# A helical minibinder against an actinomycete SAM-dependent methyltransferase

The starting design is a 72-residue, three-helix minibinder that lays its first two helices against a SAM-dependent methyltransferase from Actinomycetes. The structures and binding outcomes described here all come from computation, and none has been measured.

Target sequence: MSVSPHHPGATAPSTPDDLYVIPPPWDIGRPQRAFVSLGDSGVIRGRVLDAGCGTGEHTLMASALGLDATGIDLAVRALDIAEEKARARGRKVRFLCHDALELDGLGEQFDTVLDCGLFHVFAGEERIAYVDGLRSVLRPGGRYFMLCISDRERGAWGPVHNVTRDDINAVFADGWQIDSVGSSAIQISTDPGHVEAWLVATTRI

Starting design: MTREEYRELQDPILEIAVRLWREVPELTELEFSFTPAVFARKALSRRMGEEELQALGDATIEAAKEFVRAKQ

A model of the two together, with the target as the first chain:
Amino acid sequence: MSVSPHHPGATAPSTPDDLYVIPPPWDIGRPQRAFVSLGDSGVIRGRVLDAGCGTGEHTLMASALGLDATGIDLAVRALDIAEEKARARGRKVRFLCHDALELDGLGEQFDTVLDCGLFHVFAGEERIAYVDGLRSVLRPGGRYFMLCISDRERGAWGPVHNVTRDDINAVFADGWQIDSVGSSAIQISTDPGHVEAWLVATTRI
Amino acid sequence: MTREEYRELQDPILEIAVRLWREVPELTELEFSFTPAVFARKALSRRMGEEELQALGDATIEAAKEFVRAKQ
């Protein structure tokens, strides 16, 4: 969802359509650096699901690597933009309006799931349901890579959840191997240019 | 639910985002943008009716006001 509040001289939005004018800070018009690095290392393989794909940069990155990629999001406006990007770049990818809390309803399995900024919107029972859904759509040995706001980030406010290493260990304690948890960043278009993040790699057992 | 049905549900959610933008101009662009992203997902995932959606919107705007006061 693209919004542009608090810009000096900007016209205040009057209707929902006005909110689509400027992309949100984390939508930087290219894949996040952490995911570019994963792509370059060759760990993104097979059939790829981009969970919470937004305007589709990571779905399109996977397609550019030659992989069969699907992106899902509930934000229809973002998916419209993603499909236009796919058309303009000559990429044949699938974008579906689908709730990531209902992953088992996709009715198919994947080798890799990418998550850029989705996990940290869930807490409590939703977090559990999401991770259970990830198991249902990953083949055994399939991998999940997520970039989420870390508890090292100061100043984040209540709608998202700064994720701790303990949170990661708890939610992936059973049925998963945690391959790595590393300090990383989510690049953003506003000062200071980034938010502190975890890059987490897991394997479904 | 179809893509068109989700699109129709999004308009009232986005109107609450417009209210947030107007009523809490102290939010940074990043802080503001997180709110519609999380709020819209919850509302769509739970298929909130008009009354529940408005209540969630009002509570979200009040929480944002409290957050900006606490930043002082």
């Amino acid at each position: 969802m693209s919004v542009s509040p608090h810009h000096p001289g900007a016209t205040a939005p009057s209707t929902p359509d006005d909110l689509y004018v400027i992309p949100p800070p984390w939508d930087i018009g290219r894949p996040q650096r952490a995911f570019v690095s994963l792509g370059d290392s060759g760990v993104i393989r097979g059939r790829v699901l981009d969970a919470g794909c937004g305007t589709g940069e990571h779905t399109l990155m996977a397609s550019a690597l030659g992989l069969d990629a699907t992106g899902i999001d509930l934000a229809v406006r973002a998916l419209d933009i993603a499909e236009e990007k796919a058309r303009a770049r000559g990429r044949k990818v699938r974008f579906l309006c689908h709730d990531a809390l209902e992953l088992d309803g996709l009715g198919e399995q994947f080798d890799t799931v990418l998550d850029c900024g989705l996990f940290h919107v869930f807490a409590g029972e939703e977090r559990i349901a999401y991770v259970d859904g990830l198991r249902s759509v990953l083949r055994p040995g399939g991998r999940y890579f997520m970039l989420c706001i870390s508890d090292r980030e100061r100043g984040a406010w209540g709608p998202v959840h700064n994720v701790t290493r303990d949170d990661i260990n708890a939610v992936f304690a059973d049925g998963w191997q945690i391959d790595s948890v590393g300090s990383s960043a989510i690049q953003i278009s506003t000062d200071p240019g980034h938010v502190e993040a975890w890059l987490v790699a897991t394997t479904r057992i | 639910m179809t893509r068109e049905e989700y699109r129709e549900l999004q308009d009232p959610i986005l109107e609450i985002a417009v209210r947030l933008w107007r009523e809490v101009p102290e939010l940074t662009e990043l802080e503001f943008s997180f709110t519609p992203a999380v709020f819209a997902r919850k509302a769509l995932s739970r298929r909130m009716g008009e009354e529940e959606l408005q209540a969630l919107g009002d509570a979200t705007i009040e929480a944002a006001k409290e957050f900006v006061r606490a930043k002082q």

Helix 1 runs from the target's Leu74–Glu83 segment to its proline-rich N-terminal stretch. Helix 2 sets binder Leu30, Phe34 and Val38 on a hydrophobic surface that includes target Trp26, Val121 and Ile188, then reaches the target's acidic Asp99 and Glu126. Helix 3 meets only target Trp157. Each mutant is made from, and compared with, the best design so far, called the parent.

## Helix 1 and the loop that follows it

The complex between the target and the Q10G mutant is predicted to be far less tight than the parent's. Binder Gln10 hydrogen-bonds to the backbone of target Leu74 and lies against Ala75 and Val76, whereas glycine makes no lasting contact. Losing that polar anchor probably matters, and glycine may also loosen the helix. Gln10 stays.

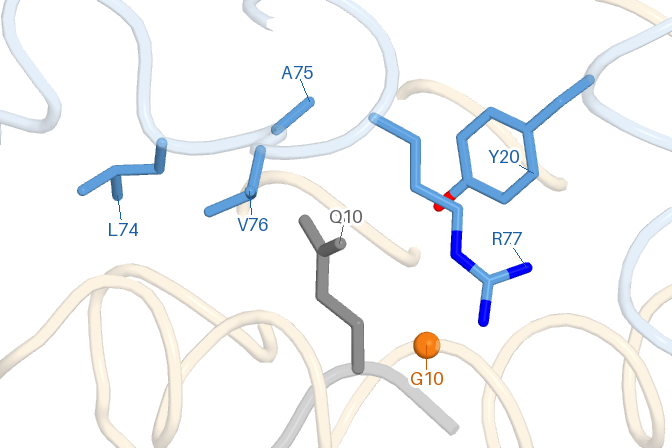
Q10G beside target Leu74, Ala75 and Val76, with the old side chain in gray, the new residue in orange and target residues in blue. Only one of the repeated predictions is pictured each time, with dashes for its possible hydrogen bonds; the description keeps to bonds found in a majority of the models.

Relative to the parent, L27Q makes the modelled interaction much weaker. Binder Leu27, in the loop, hydrogen-bonds through its backbone to target His6, which glutamine only grazes. Binder Glu31 also loses its backbone bond to target Trp157. Since a side-chain change disturbs main-chain contacts, the leucine probably holds this corner of the binder in shape, and it is retained.

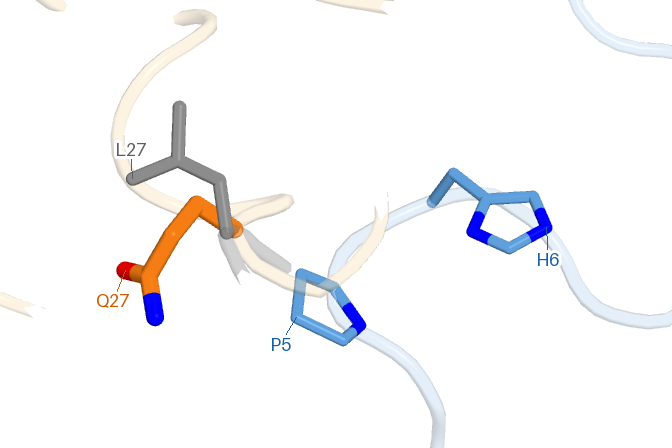
L27Q with target Pro5 and His6.

## Helix 2 across target Pro25 and Trp26

With E29H and A37K together, predicted binding improves on the parent. Binder Glu29 touches target Pro5, Pro25 and Thr190 and hydrogen-bonds to His7; histidine keeps only Pro25. Binder Lys37 retains alanine's contact with target Trp26, extends along Val121 and hydrogen-bonds to the Gly117 backbone. Lysine's aliphatic stem and polar tip look well suited to that spot, but neither mutation is isolated, so the credit belongs to the pair. This mutant becomes the parent.

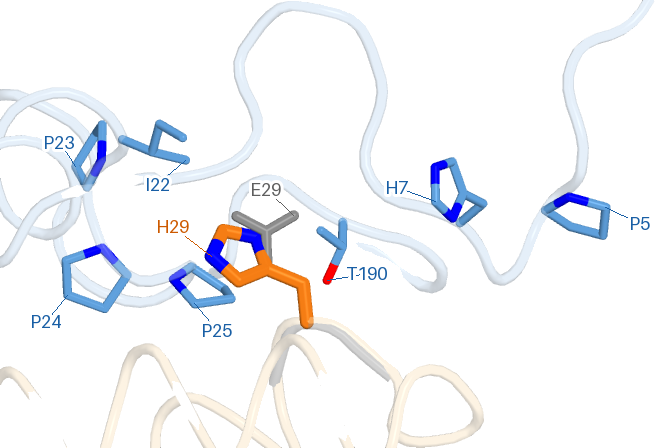
E29H among target Pro5, His7, Pro25 and Thr190.

K37L, compared with this new parent, is predicted to roughly preserve affinity. Leucine still lies against target Trp26 and Val121 but cannot bond to Gly117. That suggests the hydrogen bond is dispensable, or that leucine's hydrophobicity compensates. The parent keeps Lys37.

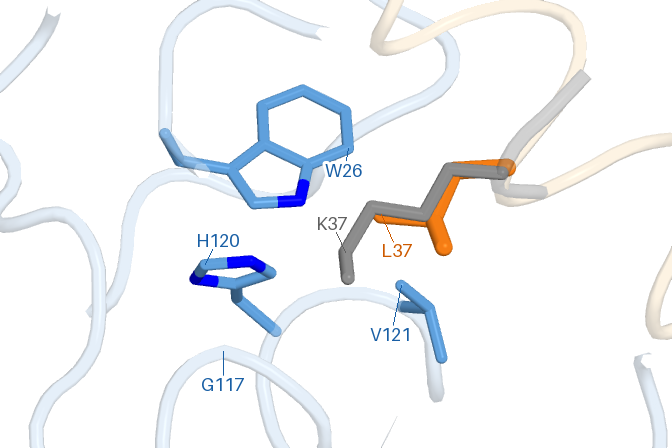
K37L with target Trp26, Gly117 and Val121.

## Helix 1 along target Leu74 to Arg77

Here is what Q10W with D11Y does to this binder: it sharply lowers predicted affinity. In the parent, binder Gln10 hydrogen-bonds to target Tyr20 and the backbone of Val76 and Arg77, while binder Asp11 forms a salt bridge with that arginine. The mutant cannot be placed reliably on the target, so there are no new contacts to read. Two bulky rings plausibly fit this polar patch badly, though either could be responsible. Neither is kept.

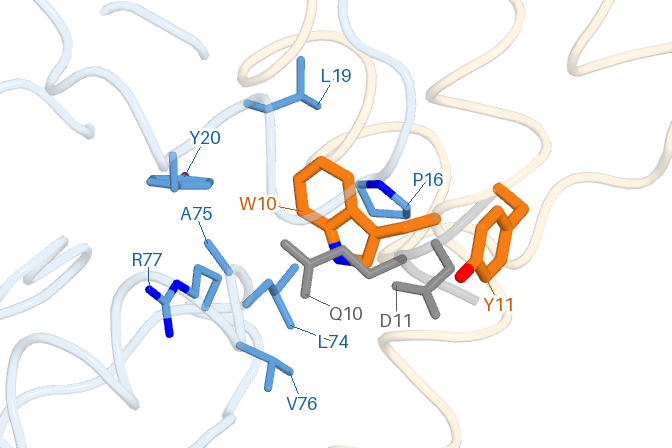
Q10W and D11Y with target Tyr20, Val76 and Arg77.

For Y6Q, the prediction is an improvement on the parent. Binder Tyr6 rests on target Leu74 and Cys97; glutamine keeps Cys97 and exchanges Leu74 for Val76. One turn along, binder Gln10 gives up target Tyr20 and regains its bond to the Leu74 backbone. The slimmer, more flexible side chain may let helix 1 settle better on this segment. Y6Q is carried forward.

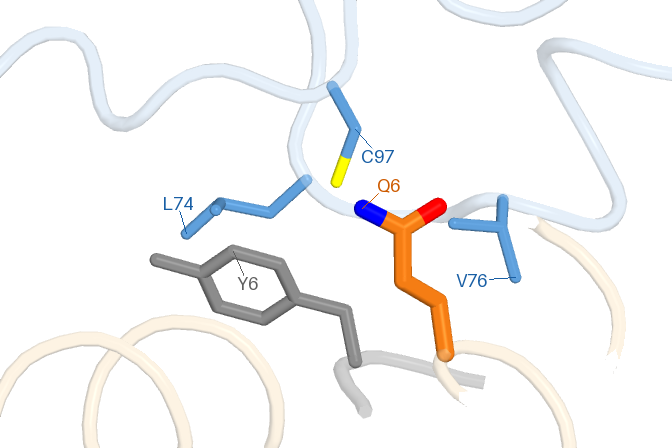
Y6Q with target Leu74, Val76 and Cys97.

## The C-terminal end of helix 1, with sites on helix 2

The mutant carrying V18Y and S45R is expected to bind far less tightly than the parent. Binder Tyr18 keeps valine's contacts with target Pro13, Ser14, Thr15 and Leu19, adding Pro16 and a bond to the Ser14 backbone. Binder Arg45 replaces serine's hydrogen bond to target Asp99 with salt bridges to Asp99 and Glu102, and touches Leu101. These apparent gains do not explain the result, although binder Arg7 and Asp11 lose contact with target Arg77 and Pro16, respectively. The parent stands.

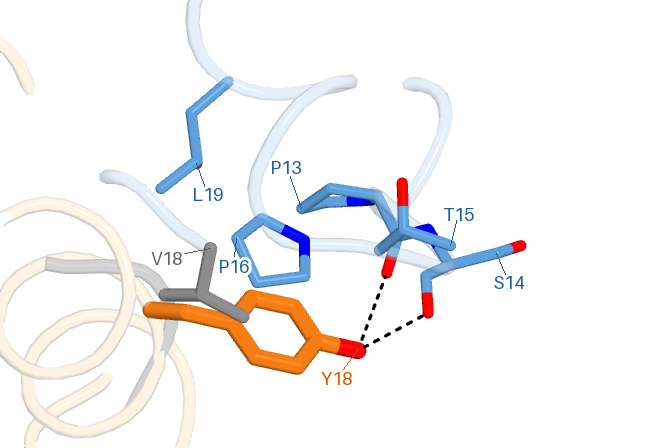
V18Y with target Pro13 through Pro16 and Leu19.

Relative to the parent, R22N with P36Y makes the computed interaction stronger. Binder Arg22 has no stable partner on the target, whereas asparagine's short amide hydrogen-bonds to the backbone of target Pro13. Binder position 36 makes no persistent target contact as either residue, but removing a proline may give helix 2 a more regular backbone. Either effect could contribute, and both mutations pass into the new parent.

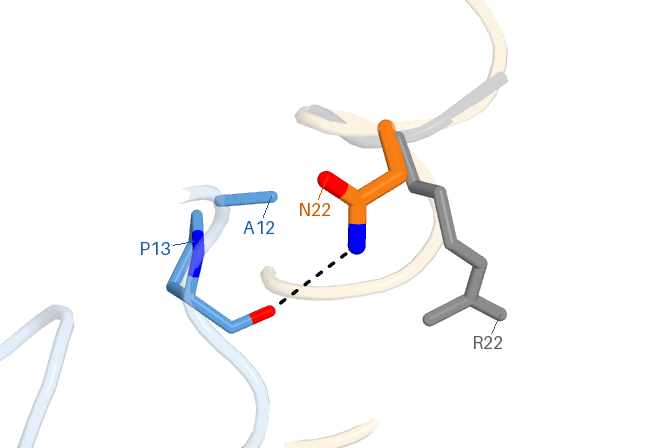
R22N with target Ala12 and Pro13.

With N22L and S45Y, predicted binding deteriorates badly against that parent. Binder Leu22 cannot make asparagine's bond and merely brushes target Ala12 and Pro13. Binder Tyr45 leans on target Leu101 and gives up serine's bond to Asp99. Either polar loss could be costly. Both mutants with a large residue at 45 fare poorly, which hints at a preference for a small one, but each carries a second mutation. Asn22 and Ser45 stay.

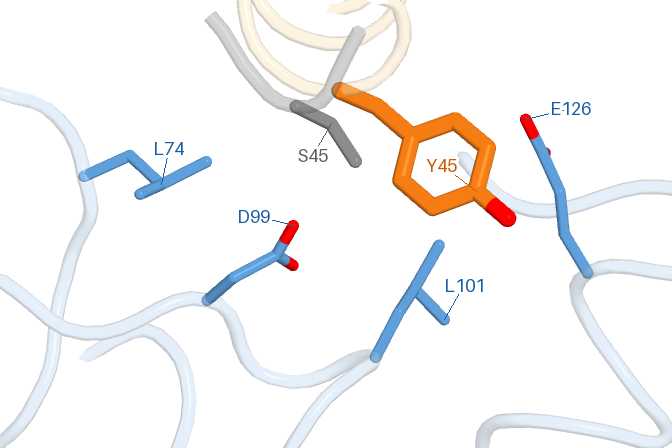
S45Y with target Leu74, Asp99, Leu101 and Glu126.

## The surfaces around target Trp26 and Val76

K37Y, compared with the parent, is predicted to leave affinity about the same. Like leucine, tyrosine keeps lysine's contacts with target Trp26 and Val121 and loses the Gly117 bond. There seems to be room for a ring here but no reward for one, so Lys37 remains.

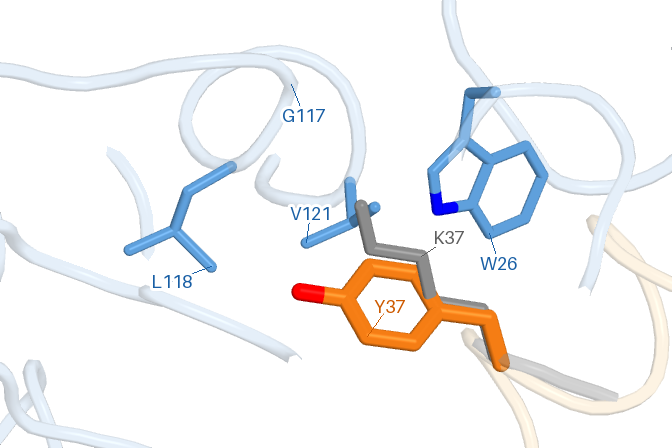
K37Y with target Trp26, Gly117 and Val121.

What L30M does to this binder is keep its modelled affinity essentially unchanged. Methionine touches the same target residues as leucine: Pro25, Trp26, Trp157 and Ile188. One medium-sized hydrophobic side chain apparently covers this nonpolar surface as well as the other. The parent keeps Leu30.

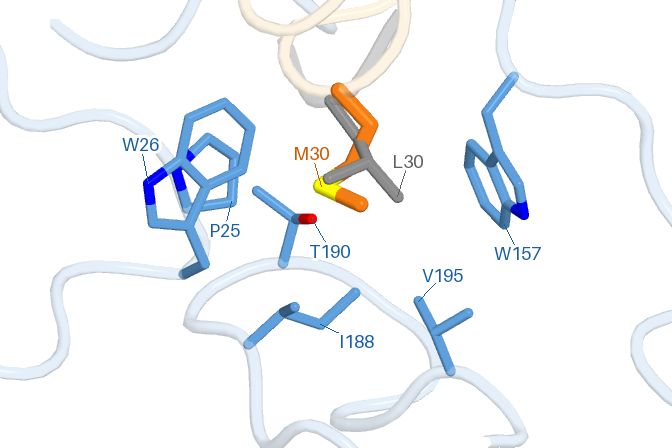
L30M among target Pro25, Trp26, Trp157 and Ile188.

For R7A with Q10E, the prediction is a neutral change. Binder Arg7 lies on target Val76 and pairs with Asp80; alanine loses the salt bridge and hardly reaches the surface. Binder Gln10 bonds to the backbone of target Leu74 and Val76, while glutamate bonds to that of Val76 and Arg77 and adds a salt bridge to Arg77. One ion pair may offset the other, or neither may matter much. The mutations are not adopted.

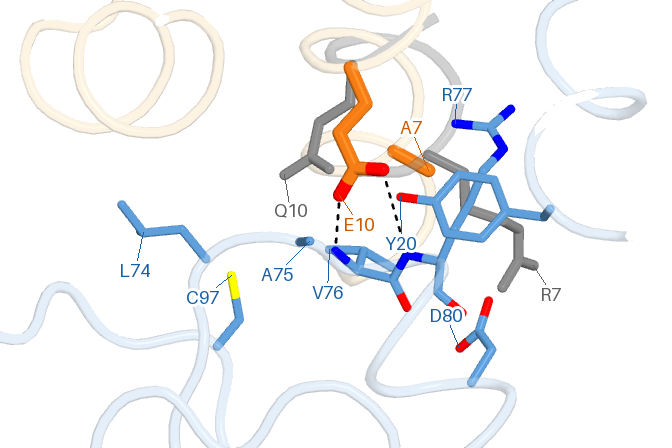
Q10E and R7A with target Leu74, Val76, Arg77 and Asp80.

## Helix 2 from target Trp26 to Glu126

The K37T complex is computed to be about as tight as the parent's. Threonine keeps only target Trp26, losing lysine's contact with Val121 and its bond to Gly117. So even the Val121 contact looks optional, and Trp26 is the one partner shared by every residue tried here. The parent is unchanged.

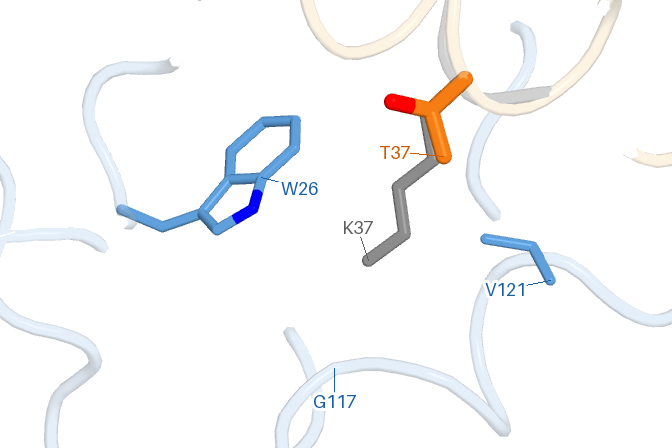
K37T with target Trp26, Gly117 and Val121.

Relative to the parent, L30K makes the predicted interaction far weaker. Lysine holds none of leucine's contacts with target Pro25, Trp26, Trp157 and Ile188. The binder shifts on the target, and its Gln10 loses the backbone bonds to target Leu74 and Val76. Because the similarly long, flexible methionine is tolerated, the likely problem is burying a charge against a hydrophobic surface. Leu30 stays.

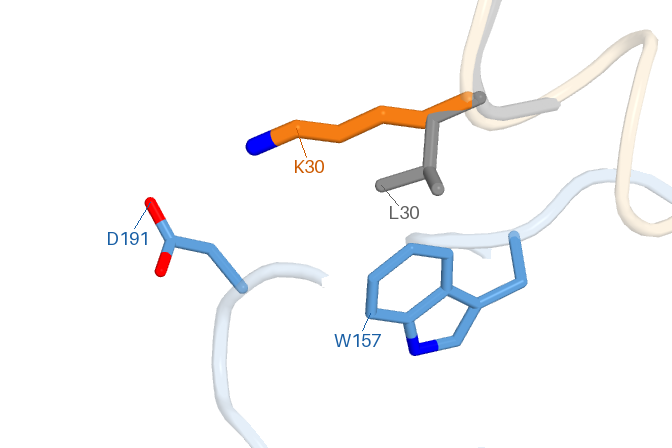
L30K with target Trp157 and Asp191, the parent binder superposed on the mutant's pose.

With T28N and R41M, predicted binding stays about level with the parent. Binder Thr28 has no regular target contact, and asparagine only skims target Ser4, Pro5, His6 and Trp157. Binder Met41 loses arginine's salt bridge to target Glu126, keeps Phe122 and adds Leu118 and Val121, so hydrophobic contact may stand in for the ion pair. Neither mutation is carried forward.

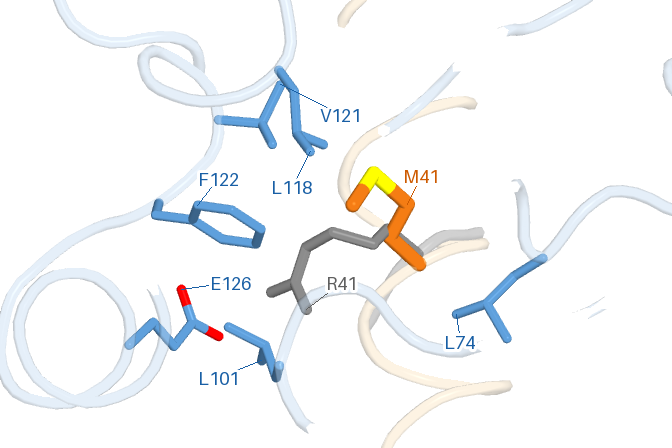
R41M with target Leu118, Val121, Phe122 and Glu126.

## The whole interface

The best design carries Y6Q, R22N, E29H, P36Y and A37K. It is predicted to bind far better than the starting design, and its interface is modelled with confidence.

Final design: MTREEQRELQDPILEIAVRLWNEVPELTHLEFSFTYKVFARKALSRRMGEEELQALGDATIEAAKEFVRAKQ

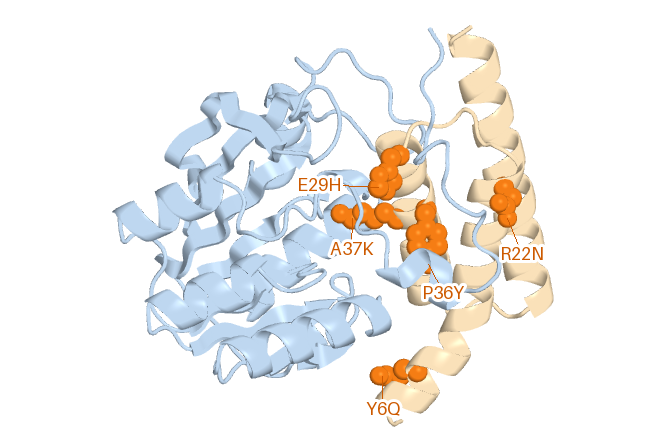
The final complex, with the target in pale blue, the binder in pale orange and the side chains that differ from the start as orange spheres.

The predictions favor a hydrophobic center flanked by hydrogen bonds to the target's backbone. At the center, binder position 30 wants a nonpolar side chain such as leucine or methionine against target Trp26 and Ile188. Binder Phe34 and Val38 extend that surface, though neither is mutated here. On helix 1, the predictions favor glutamine over tyrosine at 6, and a side chain at 10 that can bond to the backbone around target Val76: glutamine, or glutamate in company with R7A. Binder Asn22 with Tyr36, and His29 with Lys37, are favored as pairs.

Binder position 37 is permissive, accepting lysine, leucine, tyrosine or threonine, and the salt bridges at 7 and 41 appear replaceable in the combinations tried. The predictions argue against lysine at 30, glycine at 10 and glutamine in place of the loop's Leu27. With less certainty, since the evidence comes from double mutants, they also disfavor leucine at 22 and bulky replacements at 10, 11, 18 and 45, even where the larger residue adds contacts.